The target was archaeal ribonuclease P protein component 4, a subunit of the enzyme that trims the 5′ ends of precursor tRNAs.

Target sequence: MNTATRNIALHRIQKLFQLAESVANENRELSEDYAEVARRISMAARIRIPRENRRWICRGCKRLILPGANCRVRIQKRREPHLVITCNYCGRHMRYPIKPKGIKKI

The binder was a nanobody of 124 residues, with starting sequence: QVQLQESGGGLVQAGGSLRLSCATSTHTFSRSIFAWFRQAPGKEREFVAVLDYGTGNADYANSVKNRFTISRDNAKNTVYLQMNSLKPEDTAVYYCAAFHYNSYSPRSYFLVNWGQGTQVTVSS

Modelled complex:
Amino acid sequence: MNTATRNIALHRIQKLFQLAESVANENRELSEDYAEVARRISMAARIRIPRENRRWICRGCKRLILPGANCRVRIQKRREPHLVITCNYCGRHMRYPIKPKGIKKI
Amino acid sequence: QVQLQESGGGLVQAGGSLRLSCATSTHTFSRSIFAWFRQAPGKEREFVAVLDYGTGNADYANSVKNRFTISRDNAKNTVYLQMNSLKPEDTAVYYCAAFHYNSYSPRSYFLVNWGQGTQVTVSS
């Protein structure tokens, strides 16, 4: 795959995630369809989904994790705080470390 | 980038109520995860409540469960913490936090932006 074709595919993936977010509250099925098309383009073009969009993909069932529709969020603190996102479809727990951004430490 | 400003702190007697507000500078609120933390003098900052703003789904620390409620107002881009049945041990500086997703290979993490904090003092 040449560079121009790869850039077109990447742009399409990013647009589809923008569309998915824009309709998430109004038409959840359409939102999921947009994300599925983005995922299929990523696989066909062998392009990693951009990191800002990967948060939205369940690591278990590969469905779009829509803000407001299909996940739960909680914070666990044992030794350091973690954000835990739970997919309501398959129950997968996705754990993310939390780090301060550009401010004095907590 | 989200900017956060807390308000609504103050002095209140035990058993009383306060409502904290966290105003944000962004209209992408439906994609946001927000939390309240608190820090008493000489103690570590501790988790109080978290909100997935899109669903309104929330979770709470055990110490505040059934007394505190985190909520939102989309029209005002504001997250609230309603604190009822306040106890002296709730005395702390309360911080609003917004979580920003950041991904590295092989690991992803969230960056947290903090507000300035608002003092809550509960007297006996």

The site covered target strands carrying V73, I75, L83 and Y96 to P100, flanked by a loop around P67 and a helix bearing R51 to R55. Numbering runs sequentially along each chain, without an antibody scheme. All structures and binding outcomes here were predicted by a model, and none was measured in an assay. Each round modified the incumbent, the best design up to that point.

## Round 1: G54S/Y109F/L111D

Under G54S/Y109F/L111D, interaction with the target was predicted to be disfavoured. In CDR3, Y109 had rested against target P97 and K99, and L111 had grazed K99 and K101. In CDR2, G54 had skimmed target P67 and G68. The variant could not be placed reliably, leaving no new contacts to single out a cause.

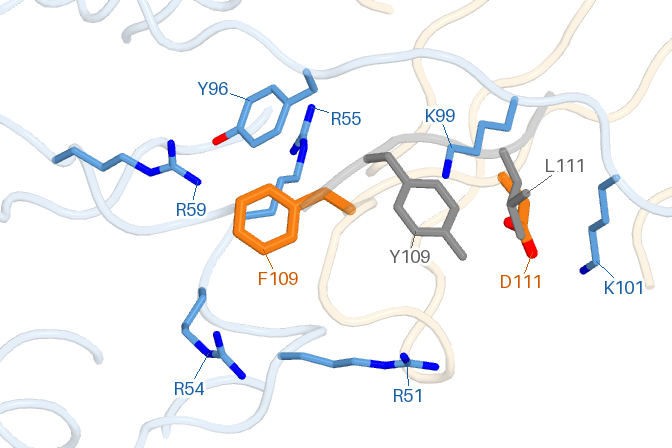
Y109F/L111D laid onto the earlier pose near target Y96, K99 and K101, with old side chains gray, new ones orange and target residues blue. Dashes in these pictures mark polar contacts in a single prediction; the text counts only contacts that most of the models share.

## Round 2: G54R

The G54R variant was dropped as a worse predicted binder. This substitution alone left the model unsure of the pose. Glycine has no side chain and permits unusual backbone angles, so the spot beside target P67 and G68 may have needed its compactness or flexibility.

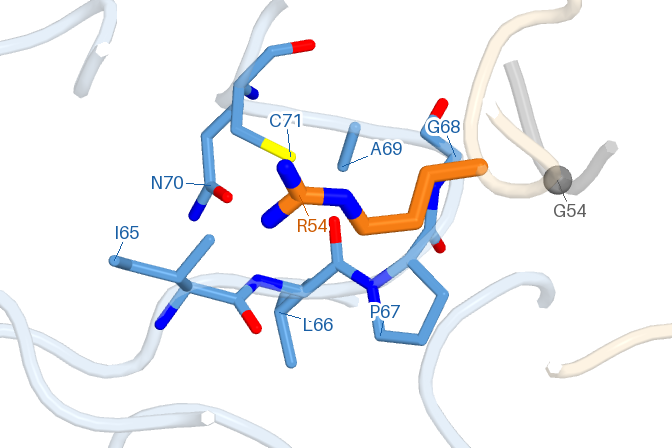
G54R laid onto the earlier pose beside target L66 to A69.

## Round 3: F110L

Introducing F110L brought a decline in predicted binding. F110, in CDR3, had lain against target R55, L83 and Y96 while its backbone hydrogen-bonded to that of P97 and K99. With leucine, no dependable pose emerged. Since leucine is also hydrophobic, the broad, flat shape of the ring probably mattered.

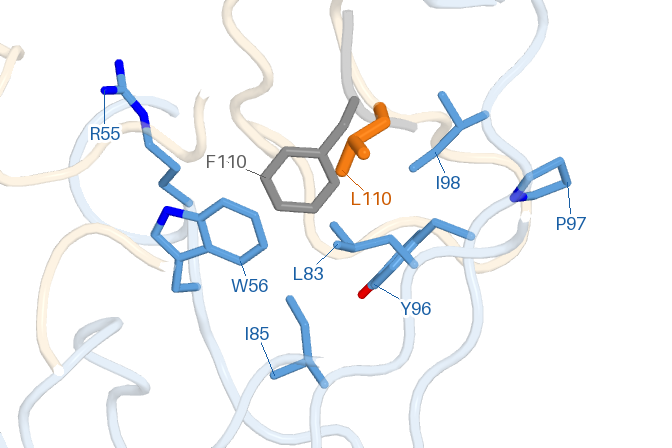
F110L among target R55, L83, Y96 and P97.

## Round 4: F99Y/N102K

Against the target, F99Y/N102K made for a worse predicted binder. In CDR3, F99 had contacted target I75 and I98, whereas N102 had no lasting partner. A hydroxyl might be awkward between isoleucines, and lysine unwelcome near a basic target, but the uncertain pose could not distinguish these possibilities.

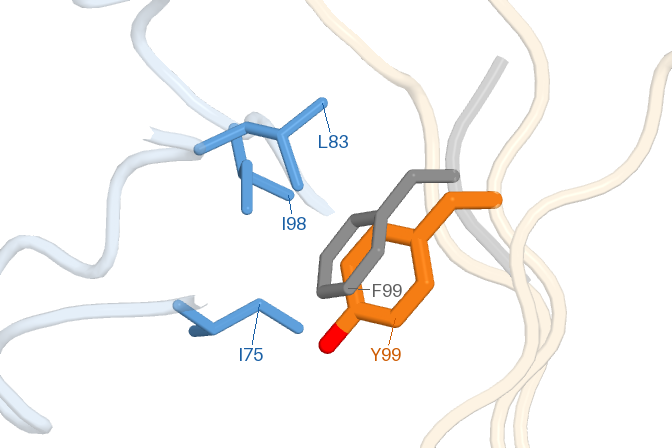
F99Y beside target I75, L83 and I98.

## Round 5: N113W

Once N113W was made, the modelled interaction was undermined. N113, in CDR3, had made no persistent target contact, and the tryptophan variant had no trustworthy pose. Contacts did not explain the loss.

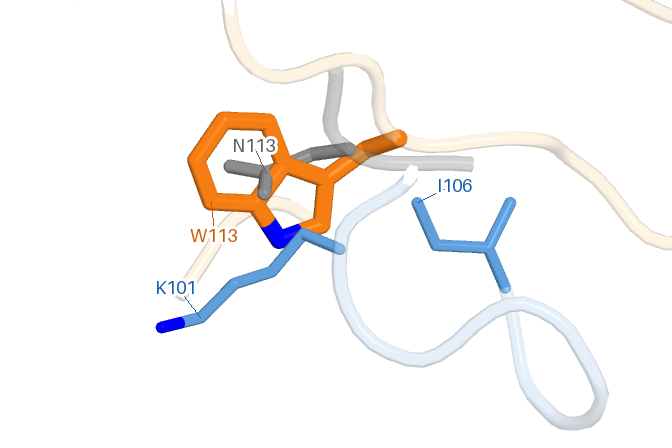
N113W near target K101 and I106.

## Round 6: Y101R/L111A

The predicted effect of Y101R/L111A was reduced target engagement. Y101, in CDR3, had nestled against target E52, R55 and Y96, while L111 was peripheral. The variant had no settled placement. Arginine could in principle pair with E52, but it would also bring positive charge toward R55.

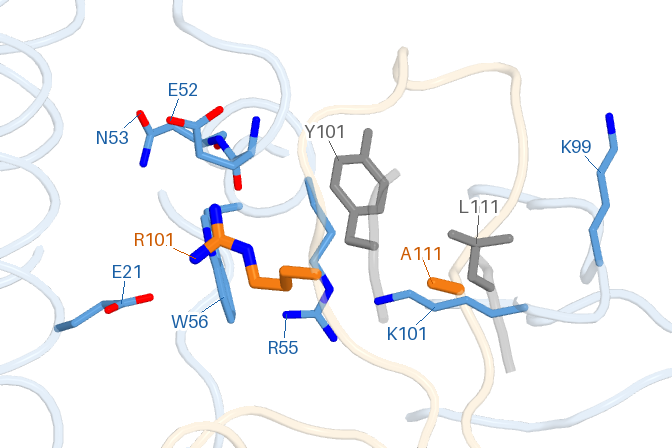
Y101R/L111A laid onto the earlier pose near target E52, R55, K99 and K101.

## Round 7: N57H/Y101K/S103I

With N57H/Y101K/S103I, binding was computed to be less favourable. N57, in CDR2, had brushed target C71 to V73, and S103, in CDR3, had met target R51 through a backbone hydrogen bond. Again a cation replaced Y101 and the pose became uncertain, though either accompanying substitution could have contributed.

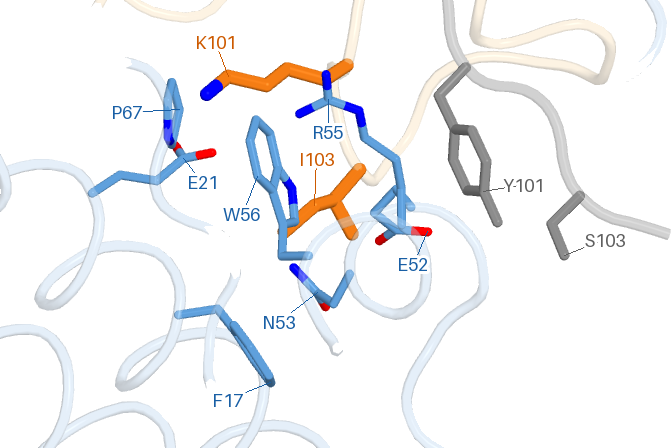
Y101K/S103I laid onto the earlier pose near target E52, R55 and W56.

## Round 8: G54R/Y109V

The G54R/Y109V variant was set aside, with weaker predicted binding. Valine removed the ring that had met target P97 and K99, and no reliable pose resulted. G54R had already had that effect alone, so little could be learned about valine.

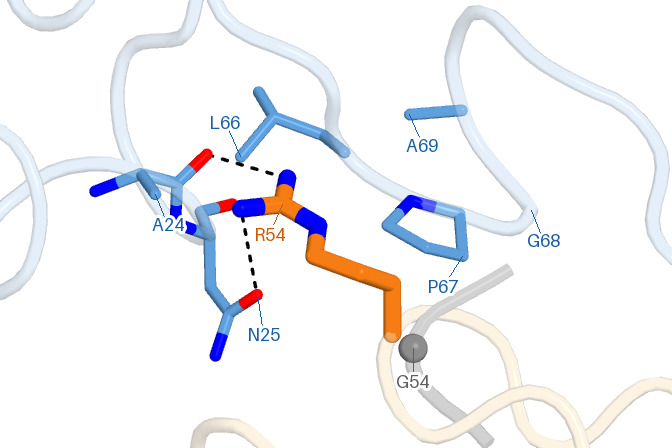
G54R near target N25 and L66 to A69.

## Round 9: D52G

Introducing D52G improved predicted binding, and the variant became the incumbent. In CDR2, D52 had pressed against target V73, whereas glycine only skimmed V73 and P67. The gains came elsewhere: binder Y53 reached target L66, N57 hydrogen-bonded to the backbone of target V73, and N113 met target K101, although Y101 lost target E52.

Holding a carboxylate against a hydrophobic side chain costs it hydration. Removing it probably relieved that penalty and gave the loop room to settle.

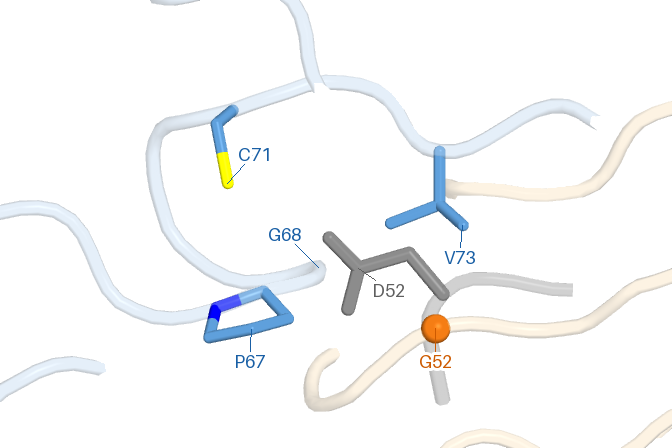
D52G beside target P67, G68, C71 and V73.

## Round 10: S103E/L111N

S103E/L111N made for an essentially unchanged binder in the prediction, so the incumbent stayed. E103 formed salt bridges with target R51 and R54 but lacked serine's backbone hydrogen bond to R51. N111 kept leucine's contact with target K101 and lost K99. Exposed salt bridges often barely repay the water they displace, or the two substitutions may have offset each other.

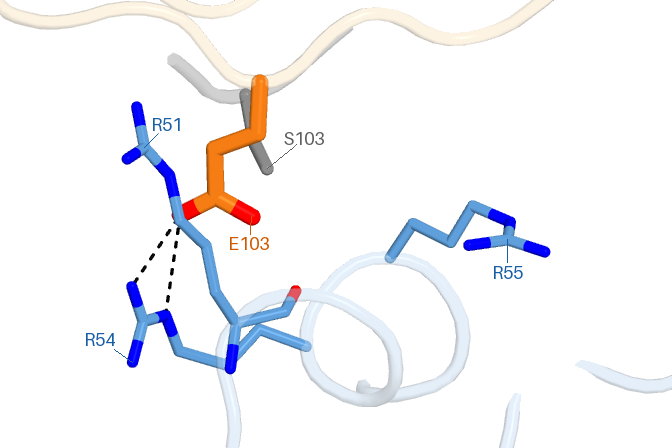
S103E with target R51, R54 and R55.

## Round 11: F99L/S108P/F110Y

Once F99L/S108P/F110Y was made, the modelled interaction was strengthened, and all three CDR3 substitutions were carried forward. L99 kept target I98 but gave up I75 and L83. P108 met target Y96 as serine had. Y110 retained target L83, Y96 and the backbone bonds to P97 and K99, losing I85. Binder I33 also lost target V73.

These thinner contacts did not explain the gain. Proline may have stiffened the loop while tyrosine preserved the ring, but no substitution was isolated.

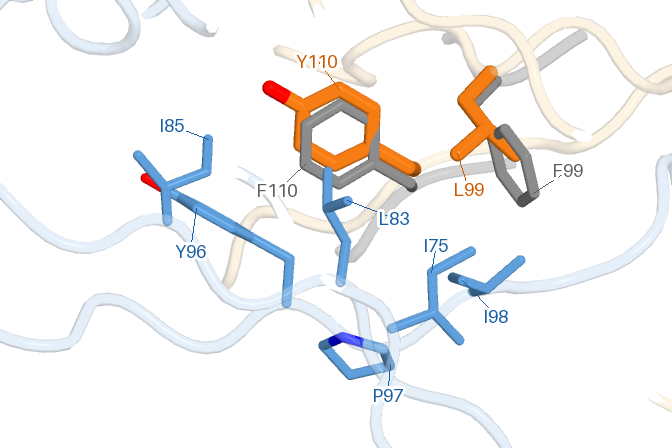
F110Y and F99L among target I75, L83, I85, Y96 and I98.

## Round 12: Y53W/L111N/V112I

The predicted effect of Y53W/L111N/V112I was improved engagement, making this the incumbent. In CDR2, W53 kept tyrosine's contacts with target L66 and P67, added A24, N25 and W56, and extended backbone bonding from P67 to G68 and A69. In CDR3, N111 traded contact with target K99 for a hydrogen bond to the P100 backbone. I112 stayed on target I98 and left P100, adding a backbone bond to K101 alongside that to K99.

The larger ring and the longer backbone pairing were both plausible contributors.

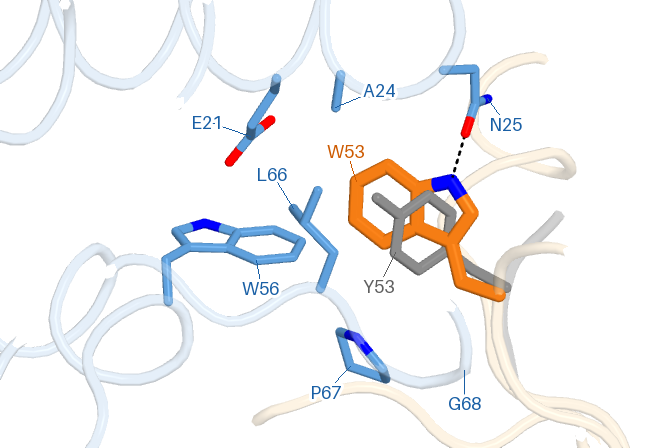
Y53W among target A24, N25, W56, L66, P67 and G68.

## Round 13: Y101F/Y109W/N111I

Under Y101F/Y109W/N111I, the predicted interaction was disfavoured. F101 kept target R55 and Y96 but lost E52 and tyrosine's hydrogen bond to the R51 backbone. W109 merely reproduced the contacts with target P97 and K99, and I111 forfeited the bond to target P100. Elsewhere, I112 gained target P100, but N57 lost its bond to target V73. The missing hydrogen bonds offered a likely explanation.

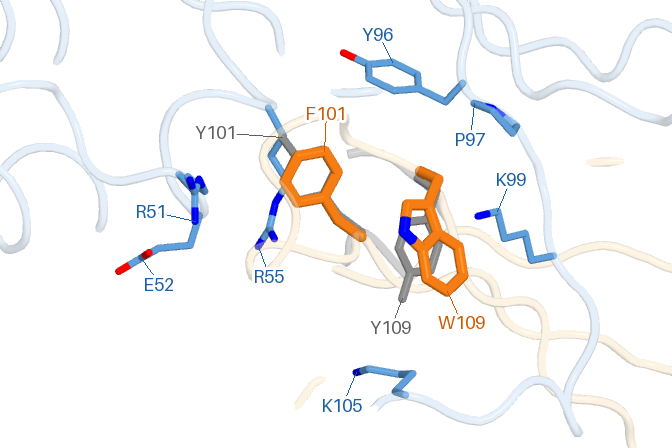
Y101F and Y109W near target R51, E52, R55, Y96, P97 and K99.

## Round 14: I33V/S103R/Y104T

The I33V/S103R/Y104T variant was discarded as a poorer predicted binder. In CDR1, V33 touched target L83 instead of P67 and V73. In CDR3, R103 barely reached target R51, which serine had contacted, and T104 lost tyrosine's light touch there. Binder W53 also left target A24. Repulsion between the arginines may have contributed, as may the shorter side chains.

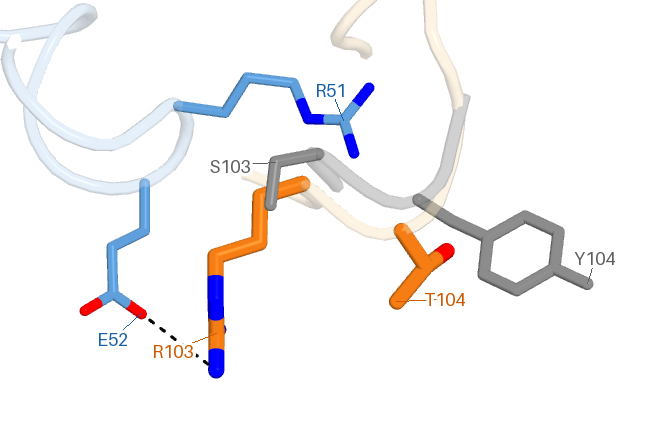
S103R and Y104T near target R51 and E52.

## Round 15: Y101W/Y110R

Introducing Y101W/Y110R caused a steep decline in predicted binding. R110 lost target L83, Y96 and the backbone bonds to P97 and K99, ending up beside the like charge of K99. W101 kept target R55 and Y96 and gained W56, but lost E52 and the bond to R51.

The pose shifted. Although N57 gained a backbone bond to target G68, Y109 left target P97 and K99, and I112 lost its bond to K99. A cation in a hydrophobic seat had plausibly helped unzip CDR3 from the strand.

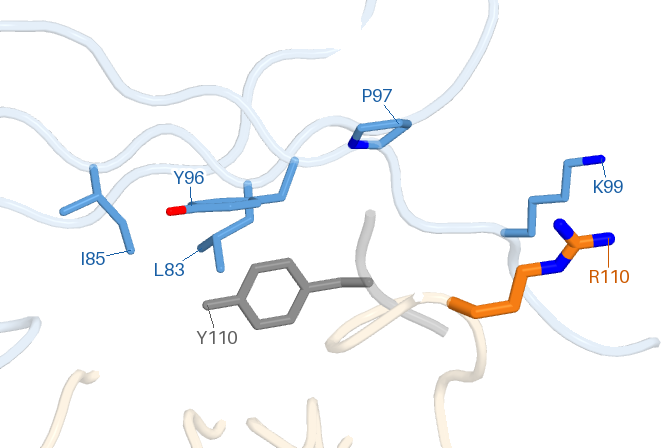
Y110R near target L83, I85, Y96, P97 and K99.

## Round 16: Y101H/Y110I/N113S

Y101H/Y110I/N113S made for a far worse predicted binder. H101 lost target E52 and the R51 bond, and S113 lost target K101. I110 kept tyrosine's contacts and backbone bonds and even added target I98. Yet framework F37 left target I75, L99 left target I98, and I112 lost its bond to target K99.

Together with F110L, this suggested that an aliphatic side chain could not support the surrounding interface as a ring did, though the other substitutions confounded the comparison.

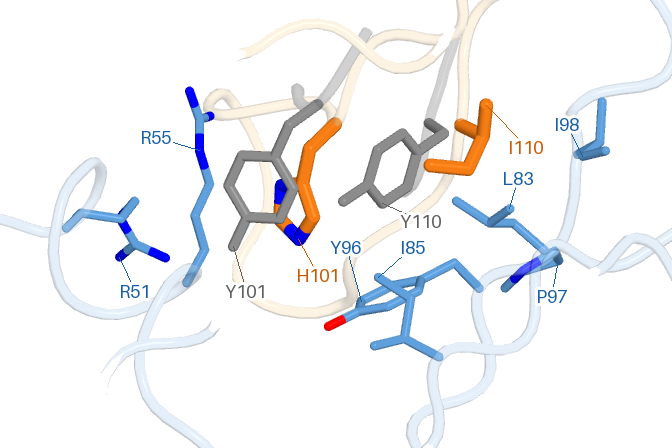
Y110I and Y101H among target R51, R55, L83, Y96 and I98.

## Round 17: G52M/D59Y

Once G52M/D59Y was made, the modelled interaction was weakened. M52 leaned on target P67 and V73, which glycine had only grazed. Y59, also in CDR2, left target R74 for R72, V73 and a hydrogen bond to the C71 backbone. Meanwhile, binder V50 lost target R74 and I75, and binder R31 lost contact with target E21. The added bulk may have displaced useful neighbours, and an acid beside R74 was gone too.

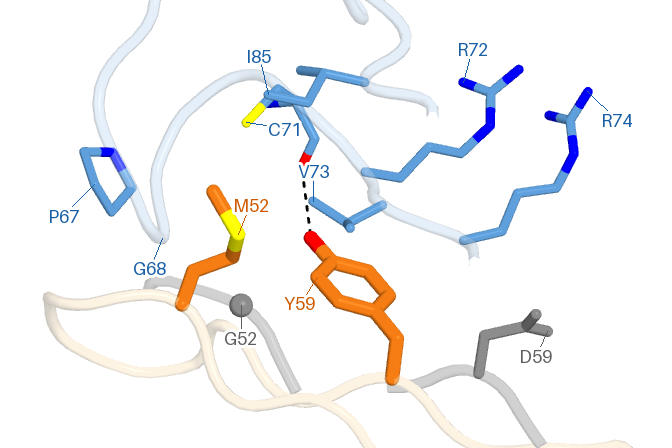
D59Y and G52M beside target P67, C71, R72, V73 and R74.

## Round 18: N57S/H100E

The predicted effect of N57S/H100E was better engagement, and this variant took over as incumbent. S57 lost target G68 but kept R72 and the hydrogen bond to the V73 backbone. Binder W53 exchanged target A24, W56 and P67 for C71 and I85, and Y110 also reached I85.

Neither histidine nor glutamate at CDR3 position 100 made steady target contact. The smaller serine may have let CDR2 reseat, while glutamate may have attracted the basic target from a distance.

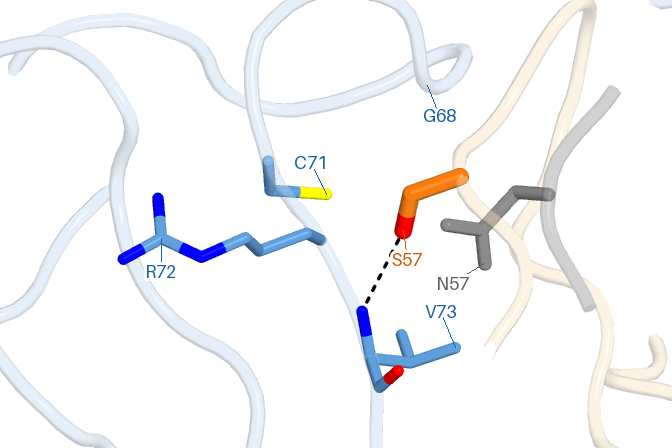
N57S beside target G68, C71, R72 and V73.

## Round 19: E100Q

Under E100Q, the predicted interaction was less favourable. Neither residue held a target contact. Elsewhere, W53 regained target W56 and S103 a backbone bond to target R51, while Y101 lost target E52. Because glutamine has nearly glutamate's shape without its charge, the result supported an electrostatic role for E100, whether toward the target or within the binder.

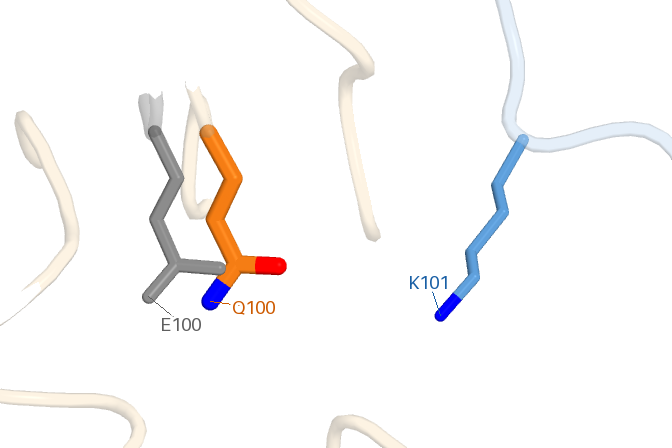
E100Q near target K101.

## The resulting design

The best design came from round 18 and carried D52G/Y53W/N57S/F99L/H100E/S108P/F110Y/L111N/V112I. It was predicted to bind far better than the starting nanobody, with a confidently modelled interface.

Final sequence: QVQLQESGGGLVQAGGSLRLSCATSTHTFSRSIFAWFRQAPGKEREFVAVLGWGTGSADYANSVKNRFTISRDNAKNTVYLQMNSLKPEDTAVYYCAALEYNSYSPRPYYNINWGQGTQVTVSS

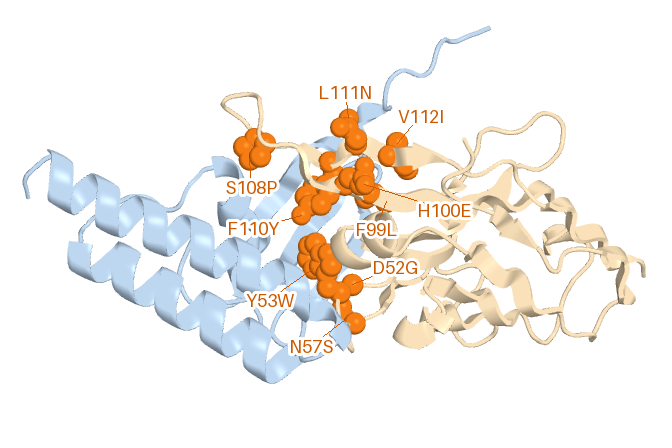
The whole final complex, with the target pale blue, the binder pale orange and side chains that differ from the start as orange spheres.

## What this target wants

The predictions favoured a CDR3 paired with the target backbone at P97 and K99, through binder positions 110 and 112. Position 110 did best with phenylalanine or tyrosine against target L83, I85 and Y96. Hydrophobic L99 and I112 covered target I98, with P108 on Y96 and Y109 on P97 and K99. Tyrosine at binder 101 combined a ring against target R55 and Y96 with a hydrogen bond to the R51 backbone. Every replacement there fared worse, though none was tested alone.

In CDR2, the predictions favoured glycine at 52 and 54, a large aromatic at 53 toward target L66, C71 and I85, and a small polar residue at 57 bonding to the V73 backbone. Binder F37, F47 and V50 covered target I75, D59 lay against target R74, and R31 formed a salt bridge with target E21.

Glutamate was preferred to glutamine at binder 100, although extra salt bridges from 103 brought no evident gain. The changes to avoid, on these predictions, were new positive charges facing this basic surface, bulk at 52 or 54, tryptophan at 113, and loss of the ring at 110.